Side-chain substitutions in a minibinder against holo-ACP synthase

The surface covered by the binder ran across several strands of the target and onto the neighbouring helices and a glycine-rich loop. The target was holo-[acyl-carrier-protein] synthase from Rhodococcus sp. ABRD24, and the binder was a 77-residue miniprotein. All structures and outcomes were computed, and none was checked by experiment.

Target sequence: MMSYMIGIGIDLVEVQGLKKALERTPILGPRLFGPSELDRSVESLAGCFAAKEALAKALGGGDLPWGDVEVIPLASGQPTLHLTGKVAARAHVLGVSKPHLTITHDGGFAAAIVLLEGERRGWR

Starting binder: MSEEVERIIERIIEKGNAVTLSDVDELLSVLKRNGIPVYILELSRGHPDIVVYLGDDENVEERLEAYRRRHREIFGN

This is the structural model for those sequences.
């Protein structure tokens, strides 16, 4: 049975732009990131933010509570998404079975791709 | 979803954190030529942003404007 692609989101974040925003607005970091994410480098934070924005797009847009999304690296370094609260509920309603996350860095940018896989139930 | 789109998605998933910006560019090209809407927004300082929607969405313009508004709130543009 082939998997079904429910949504795709892509986002690019300029590392320096995020750095300036965080310095300009001290409460922005805690608003966008959880405690486990805040200790990371600004380059890593740009990847996390890109991932969260890409996820929002993949879920169909709109405002998502940033606290309901955490970017967690595996031991291999591969980033993953941990969804809770309203974000998890939205993913469930859409039929998402497996979110895929890819983050890459190049030339002062972080790029994230989120692919939302669902289980096949049949065509309609 | 076309076989070409399925193949590039599978490749992106397989590559994981080895994905490059060239892979992103190829993904966008594949999506476009297969009729999947790709919206590229020029926000502040010429920085593009990419919004991809699958299927028909009569609320696309509303979603794009919400994204622009959120971007302005965060980056001040």
């Amino acid at each position: 049975m082939m998997s079904y692609m429910i949504g795709i989101g892509i986002d690019l974040v300029e590392v320096q732009g995020l750095k300036k925003a965080l310095e300009r607005t001290p409460i922005l970091g805690p608003r966008l990131f959880g405690p486990s994410e805040l200790d990371r480098s600004v380059e890593s934070l740009a990847g996390c933010f890109a991932a969260k924005e890409a996820l929002a797009k993949a879920l169909g847009g709109g405002d998502l509570p940033w606290g309901d999304v955490e970017v967690i690296p595996l031991a291999s370094g591969q980033p993953t998404l941990h969804l809770t609260g309203k974000v998890a509920a939205r993913a469930h309603v859409l039929g998402v079975s497996k979110p895929h996350l890819t983050i890459t860095h190049d030339g002062g940018f972080a790029a994230a791709i989120v692919l939302l896989e669902g289980e096949r139930r049949g065509w309609r | 979803m076309s076989e070409e789109v399925e193949r590039i998605i599978e490749r992106i998933i397989e590559k994981g954190n080895a994905v490059t910006l060239s892979d992103v560019d190829e993904l966008l090209s594949v999506l476009k030529r297969n009729g999947i809407p790709v919206y590229i927004l020029e926000l502040s300082r010429g920085h593009p942003d990419i919004v991809v929607y699958l299927g028909d969405d009569e609320n696309v313009e509303e979603r794009l404007e919400a994204y622009r508004r959120r971007h302005r709130e965060i980056f001040g543009n």

Each design was made from the best binder so far, called the reference, and compared with it. Substitutions always refer to the binder, and they were carried forward only when a design became the new reference.

The first design, V24E+L31R+F75Q, was predicted to weaken binding severely. In the reference, binder Val24 on the second helix lay against target Ile113, while Leu31 only grazed target Ile8. Binder Phe75, at the end of the third helix, rested on target Gly17, Leu18 and Phe49. The variant could not be placed reliably on the target. Replacing hydrophobic groups with polar ones probably removed favourable burial, but no single substitution could be blamed.

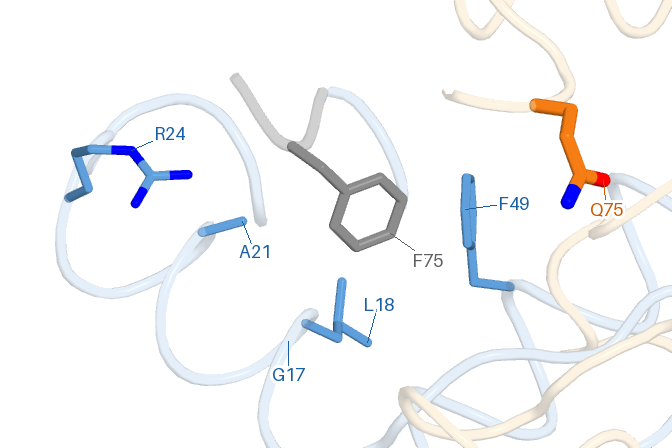
F75Q overlaid on the earlier design's pose near target Leu18 and Phe49, with the old side chain gray, the new one orange and target residues blue. Here and below, any dashes link polar atoms that lie close in one sampled model; a bond that most other predictions lack is treated as absent in the text.

With R70T+I74Y, the modelled interaction got weaker. Binder Arg70, on the third helix, had formed salt bridges with target Glu53 and Asp63, whereas threonine kept only a hydrogen bond to the backbone of target Gly62. Binder Ile74 had nestled among target Leu28, Leu32 and Phe49, but tyrosine lay against target Trp66 instead. Either the lost charge pairing or a poor fit of the larger ring could have been responsible.

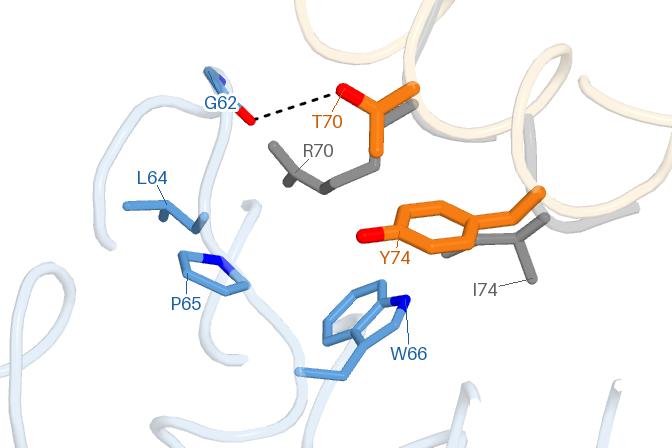
R70T+I74Y near target Gly62 and Trp66, with the old binder overlaid on the new pose.

E10D+L27F was predicted to be advantageous. Neither glutamate nor aspartate at binder position 10 made lasting contact with the target. On the second helix, binder Leu27 had touched target Ile10 and Ile113, and phenylalanine reached target Ile8 as well. Fuller coverage of this hydrophobic strand surface was a plausible explanation, although the substitutions were not separated. This design became the reference.

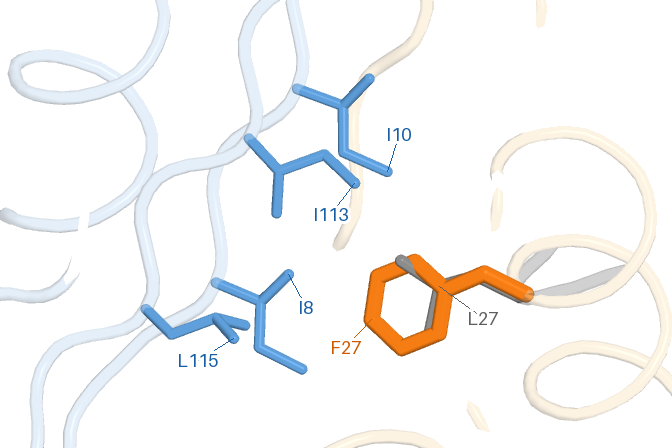
L27F beside target Ile8, Ile10, Ile113 and Leu115.

Predicted affinity was much lower for D49H+V52F+Y67N. On the binder's second strand, histidine gave up the salt bridge from Asp49 to target Lys57, and phenylalanine kept Val52's contact with target Ile10 but not with Ile8. On the third helix, asparagine scarcely reached target Lys57, against which binder Tyr67 had rested. Every substitution thinned the interface, so their shares in the loss were unclear.

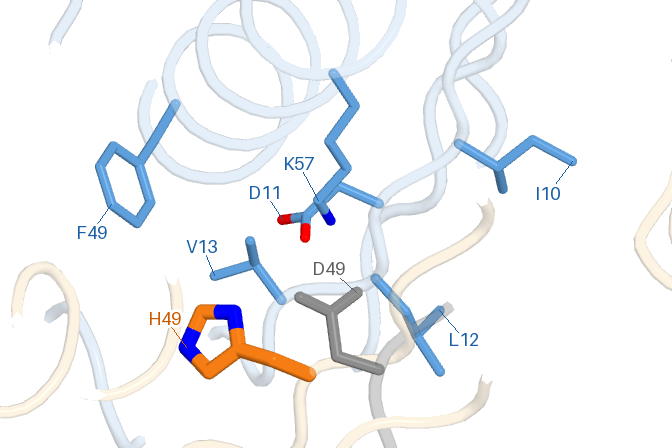
D49H near target Asp11, Leu12, Val13 and Lys57.

I13S+V51K was expected to reduce affinity sharply. Binder Ile13, on the first helix, had leaned on target His100 and Leu115, while the strand residue Val51 had only brushed target Lys57. No dependable bound arrangement emerged for the variant. Serine may have left the hydrophobic contact unfilled, and the new lysine may have been repelled by target Lys57.

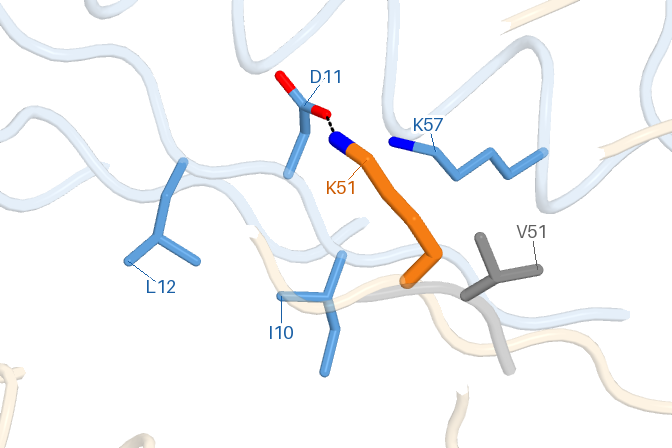
V51K near target Ile10, Asp11 and Lys57.

F27M+V52H+R63K was predicted to be highly damaging. Methionine reached the same target isoleucines as binder Phe27, but the more polar histidine lost Val52's contact with target Ile10. On the third helix, lysine hydrogen-bonded to the backbone of target Gly60, whereas binder Arg63 had used that of Lys57. Elsewhere, binder Asn17 let go of target Gly77 and Gln78. Poorer hydrophobic packing may have contributed, but the cause was not isolated.

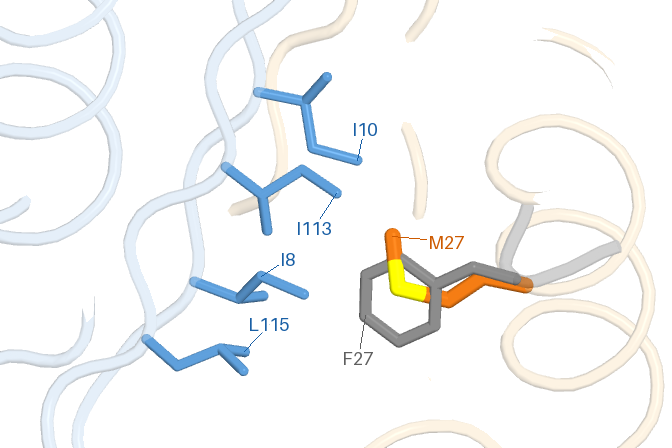
F27M against target Ile8, Ile10 and Ile113.

The modelled interaction got stronger with N17D+I74V. In a binder loop, Asn17 had hydrogen-bonded to target Gly77 and Gln78, while aspartate merely grazed target Ile103. Valine at binder position 74 kept isoleucine's contacts with target Leu32, Phe49 and Trp66, so a smaller branched side chain appeared sufficient there. These contacts did not explain the gain. Both substitutions passed into the new reference.

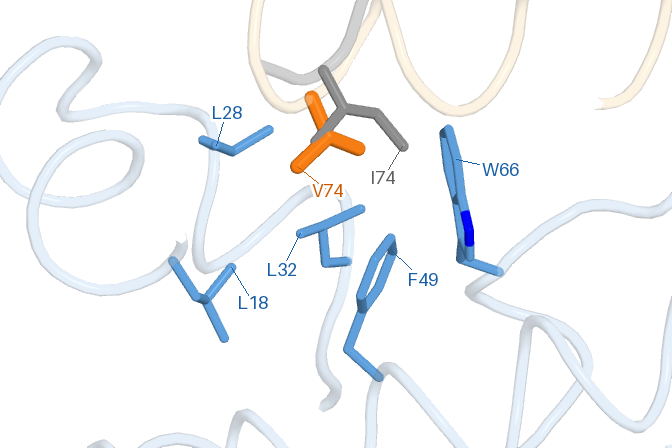
I74V among target Leu28, Leu32, Phe49 and Trp66.

For I12L+V74R, predicted affinity was far lower. Binder Ile12, on the first helix, had lain against target Ile113 and Leu115, but leucine made only glancing contact with Leu115. Arginine at binder position 74 kept target Trp66 and lost Leu32 and Phe49, and the binder settled in a different position. A long, charged side chain probably suited this hydrophobic pocket poorly, though the altered branching at position 12 may also have mattered.

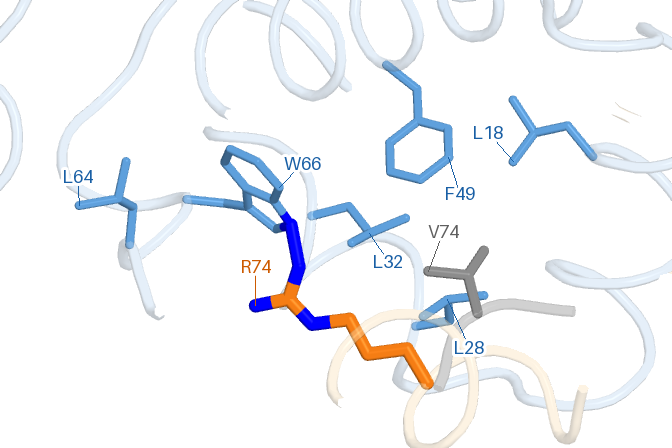
V74R near target Leu32, Phe49 and Trp66.

F75Q on its own was predicted to weaken binding greatly. The ring of binder Phe75 had covered target Gly17, Leu18, Ala21 and Phe49, whereas glutamine only skimmed target Arg24. Binder Tyr67, Arg70 and Glu73 also lost contacts. The ring therefore seemed to anchor the end of the third helix in a way that a polar amide could not. This substitution may also have accounted for much of the loss in the first design.

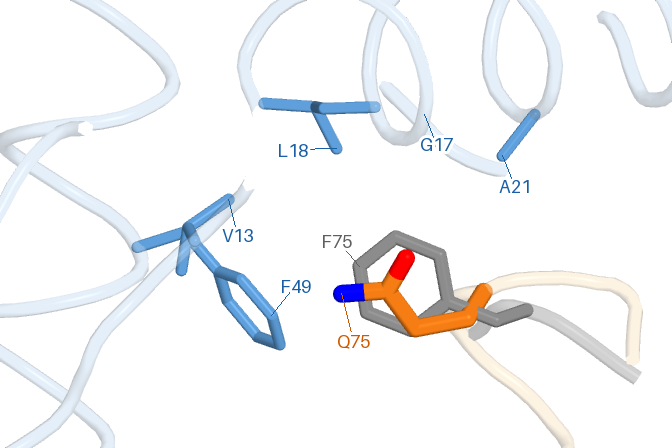
F75Q beside target Gly17, Leu18, Ala21 and Phe49.

The modelled interaction became much weaker with F27A+V74A. Binder Phe27 had spanned target Ile8, Ile10, Ile113 and Leu115, and alanine held on to none of them. At binder position 74, alanine gained a backbone hydrogen bond to target Arg31 but lost Leu32 and Phe49. The binder also moved on the target. Methyl groups were presumably too small to fill one or both hydrophobic sites.

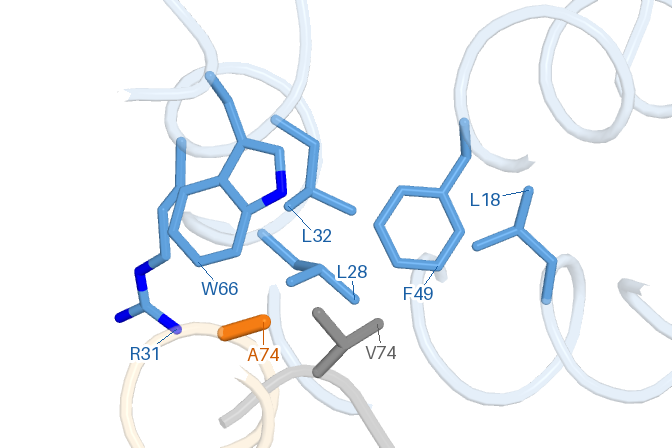
V74A near target Arg31, Leu32, Phe49 and Trp66.

P48I+D49S+E73Q was expected to enhance affinity. Binder Pro48, on the second strand, had simply touched target Leu12. Isoleucine, which has the backbone NH that proline lacks, formed a main-chain hydrogen bond with that residue, and binder Ile50 gained one with target Ile10. Binder Asp49 had paired with target Lys57 but sat close to the like-charged Asp11, whereas serine hydrogen-bonded to both. Binder Gln73 kept glutamate's contact with target Trp66 and added a backbone hydrogen bond to Arg31. Better strand pairing and less repulsion were likely contributors, and all three substitutions entered the reference.

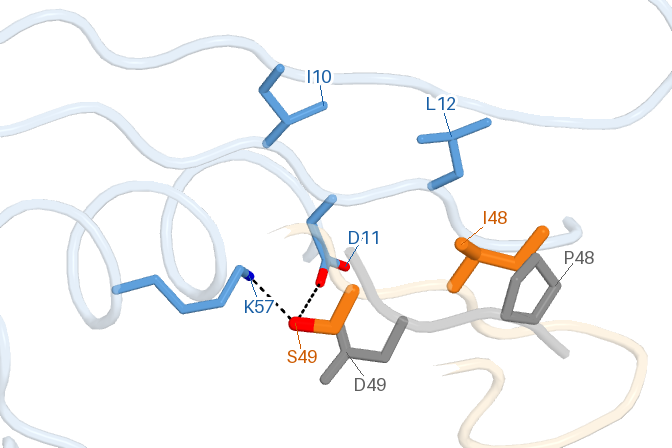
P48I+D49S alongside target Ile10, Asp11, Leu12 and Lys57.

Y67D was predicted to be tolerated, with little net change. Binder Tyr67 had touched target Lys57 and Gly62. Aspartate stayed against Lys57 but came near the negative charge of target Glu53, and binder Arg70 lost its contacts with target Gly62. Attraction to the lysine may have offset these costs, and the aromatic ring appeared dispensable. The reference kept tyrosine.

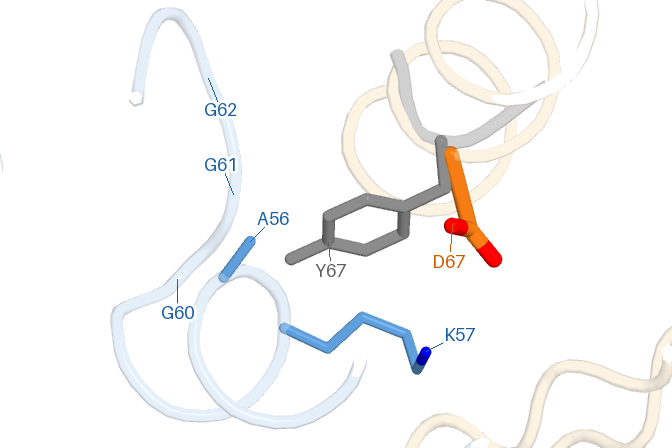
Y67D near target Lys57, Gly60, Gly61 and Gly62.

Predicted affinity was about the same for I9Y+S49I. On the first helix, tyrosine retained binder Ile9's contact with target Met5 and added Leu115. Isoleucine at binder position 49 lay against target Lys57 without serine's hydrogen bonds. Either those bonds mattered little or the added packing made up for them. Neither substitution was kept.

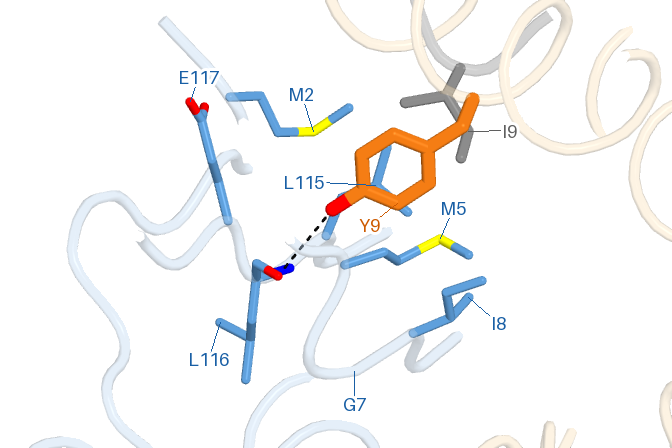
I9Y near target Met5, Ile8 and Leu115.

R45M was predicted to strengthen binding. Binder Arg45, in the loop before the second strand, had only fleeting contact with target Glu14 and Phe109. Methionine lay against Gly17 and Lys20 on a target helix. A flexible, uncharged side chain could probably settle beside the lysine's hydrocarbon stem, where another positive charge would be unwelcome. This design became the reference.

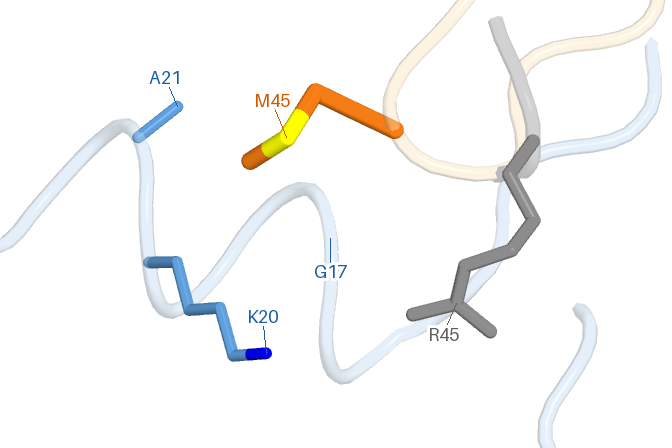
R45M beside target Gly17, Lys20 and Ala21, with the old binder overlaid on the new pose.

F27L+R70W was expected to reduce affinity substantially. Leucine at binder position 27 hardly reached target Ile10, giving up the broad coverage of phenylalanine. Tryptophan touched target Glu53 and Trp66 as binder Arg70 had, but lost the salt bridge to Glu53 and the hydrogen bond to the backbone of target Leu64. The result agreed with earlier hints in favour of Phe27 and Arg70, without separating their effects.

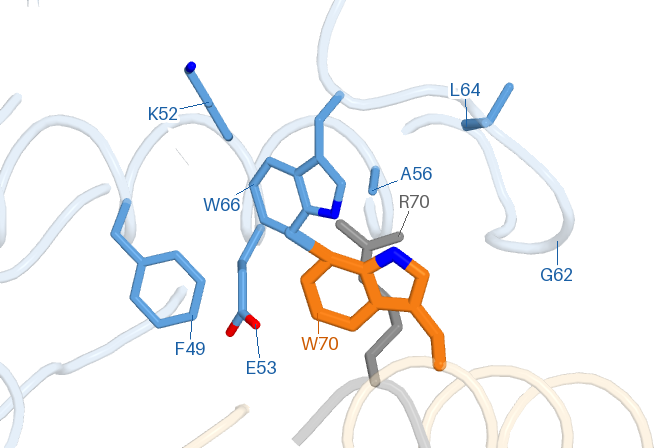
R70W near target Glu53, Leu64 and Trp66.

With I50K+L54M, the modelled interaction got far weaker. Lysine kept binder Ile50's main-chain hydrogen bond and contact with target Ile10, and also touched target Leu12. In the following loop, methionine preserved binder Leu54's contacts with target Met5 and Ile8 but lost Gly7. Such small differences did not explain so large a loss, although placing a charge against hydrophobic residues may have been costly.

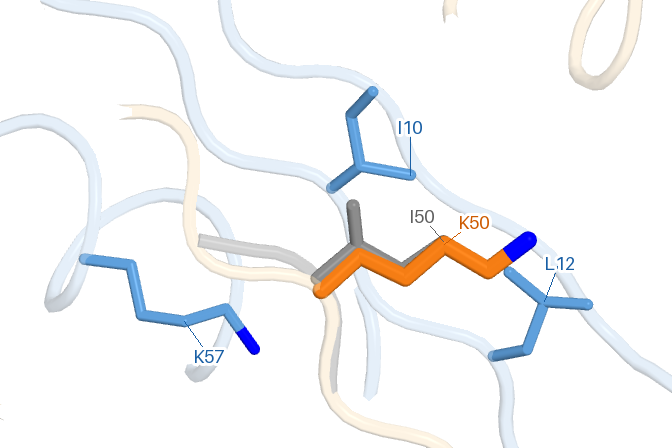
I50K beside target Ile10, Leu12 and Lys57.

The best design overall was the reference established by R45M, which carried E10D+N17D+L27F+R45M+P48I+D49S+E73Q+I74V. Its predicted affinity was much higher than that of the starting binder, and its interface was modelled with confidence.

Final binder: MSEEVERIIDRIIEKGDAVTLSDVDEFLSVLKRNGIPVYILELSMGHISIVVYLGDDENVEERLEAYRRRHRQVFGN

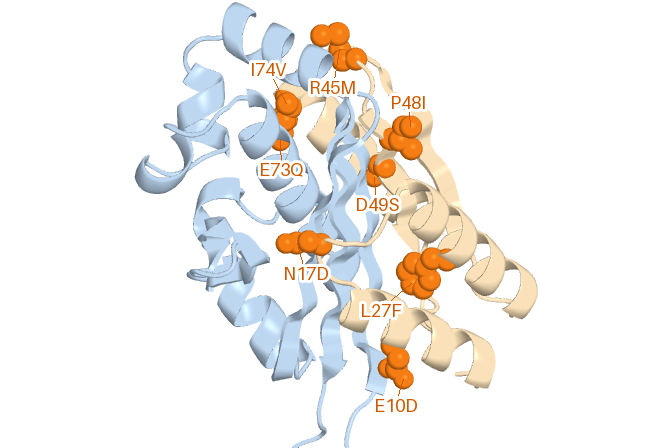
The final complex, with the target pale blue, the binder pale orange and side chains that differ from the start shown as orange spheres.

Taken together, the predictions favoured hydrophobic coverage of two regions of the target. On the strand surface around target Ile8, Ile10, Ile113 and Leu115, they favoured phenylalanine at binder position 27, supported by aliphatic residues at 12, 13, 24, 50, 52 and 54. Among the target helices, they favoured Phe75 against target Leu18, Ala21 and Phe49, and a compact branched residue at 74 against target Leu32, Phe49 and Trp66. Between these regions, the preferred binder paired its backbone with target Ile10, Leu12 and Glu14, with no proline at 48 and an uncharged serine or isoleucine at 49. Methionine at 45 suited target Gly17 and Lys20, and arginine at 70 complemented target Glu53, while positions 9 and 67 appeared more permissive.

The predictions argued against polar or charged side chains at the hydrophobic sites, alanine at 27 and 74, bulkier residues at 52 and 74, and removal of the positive charge at 70. Single substitutions directly supported Phe75, Met45 and the tolerance at 67, whereas the other preferences were inferred from combined changes.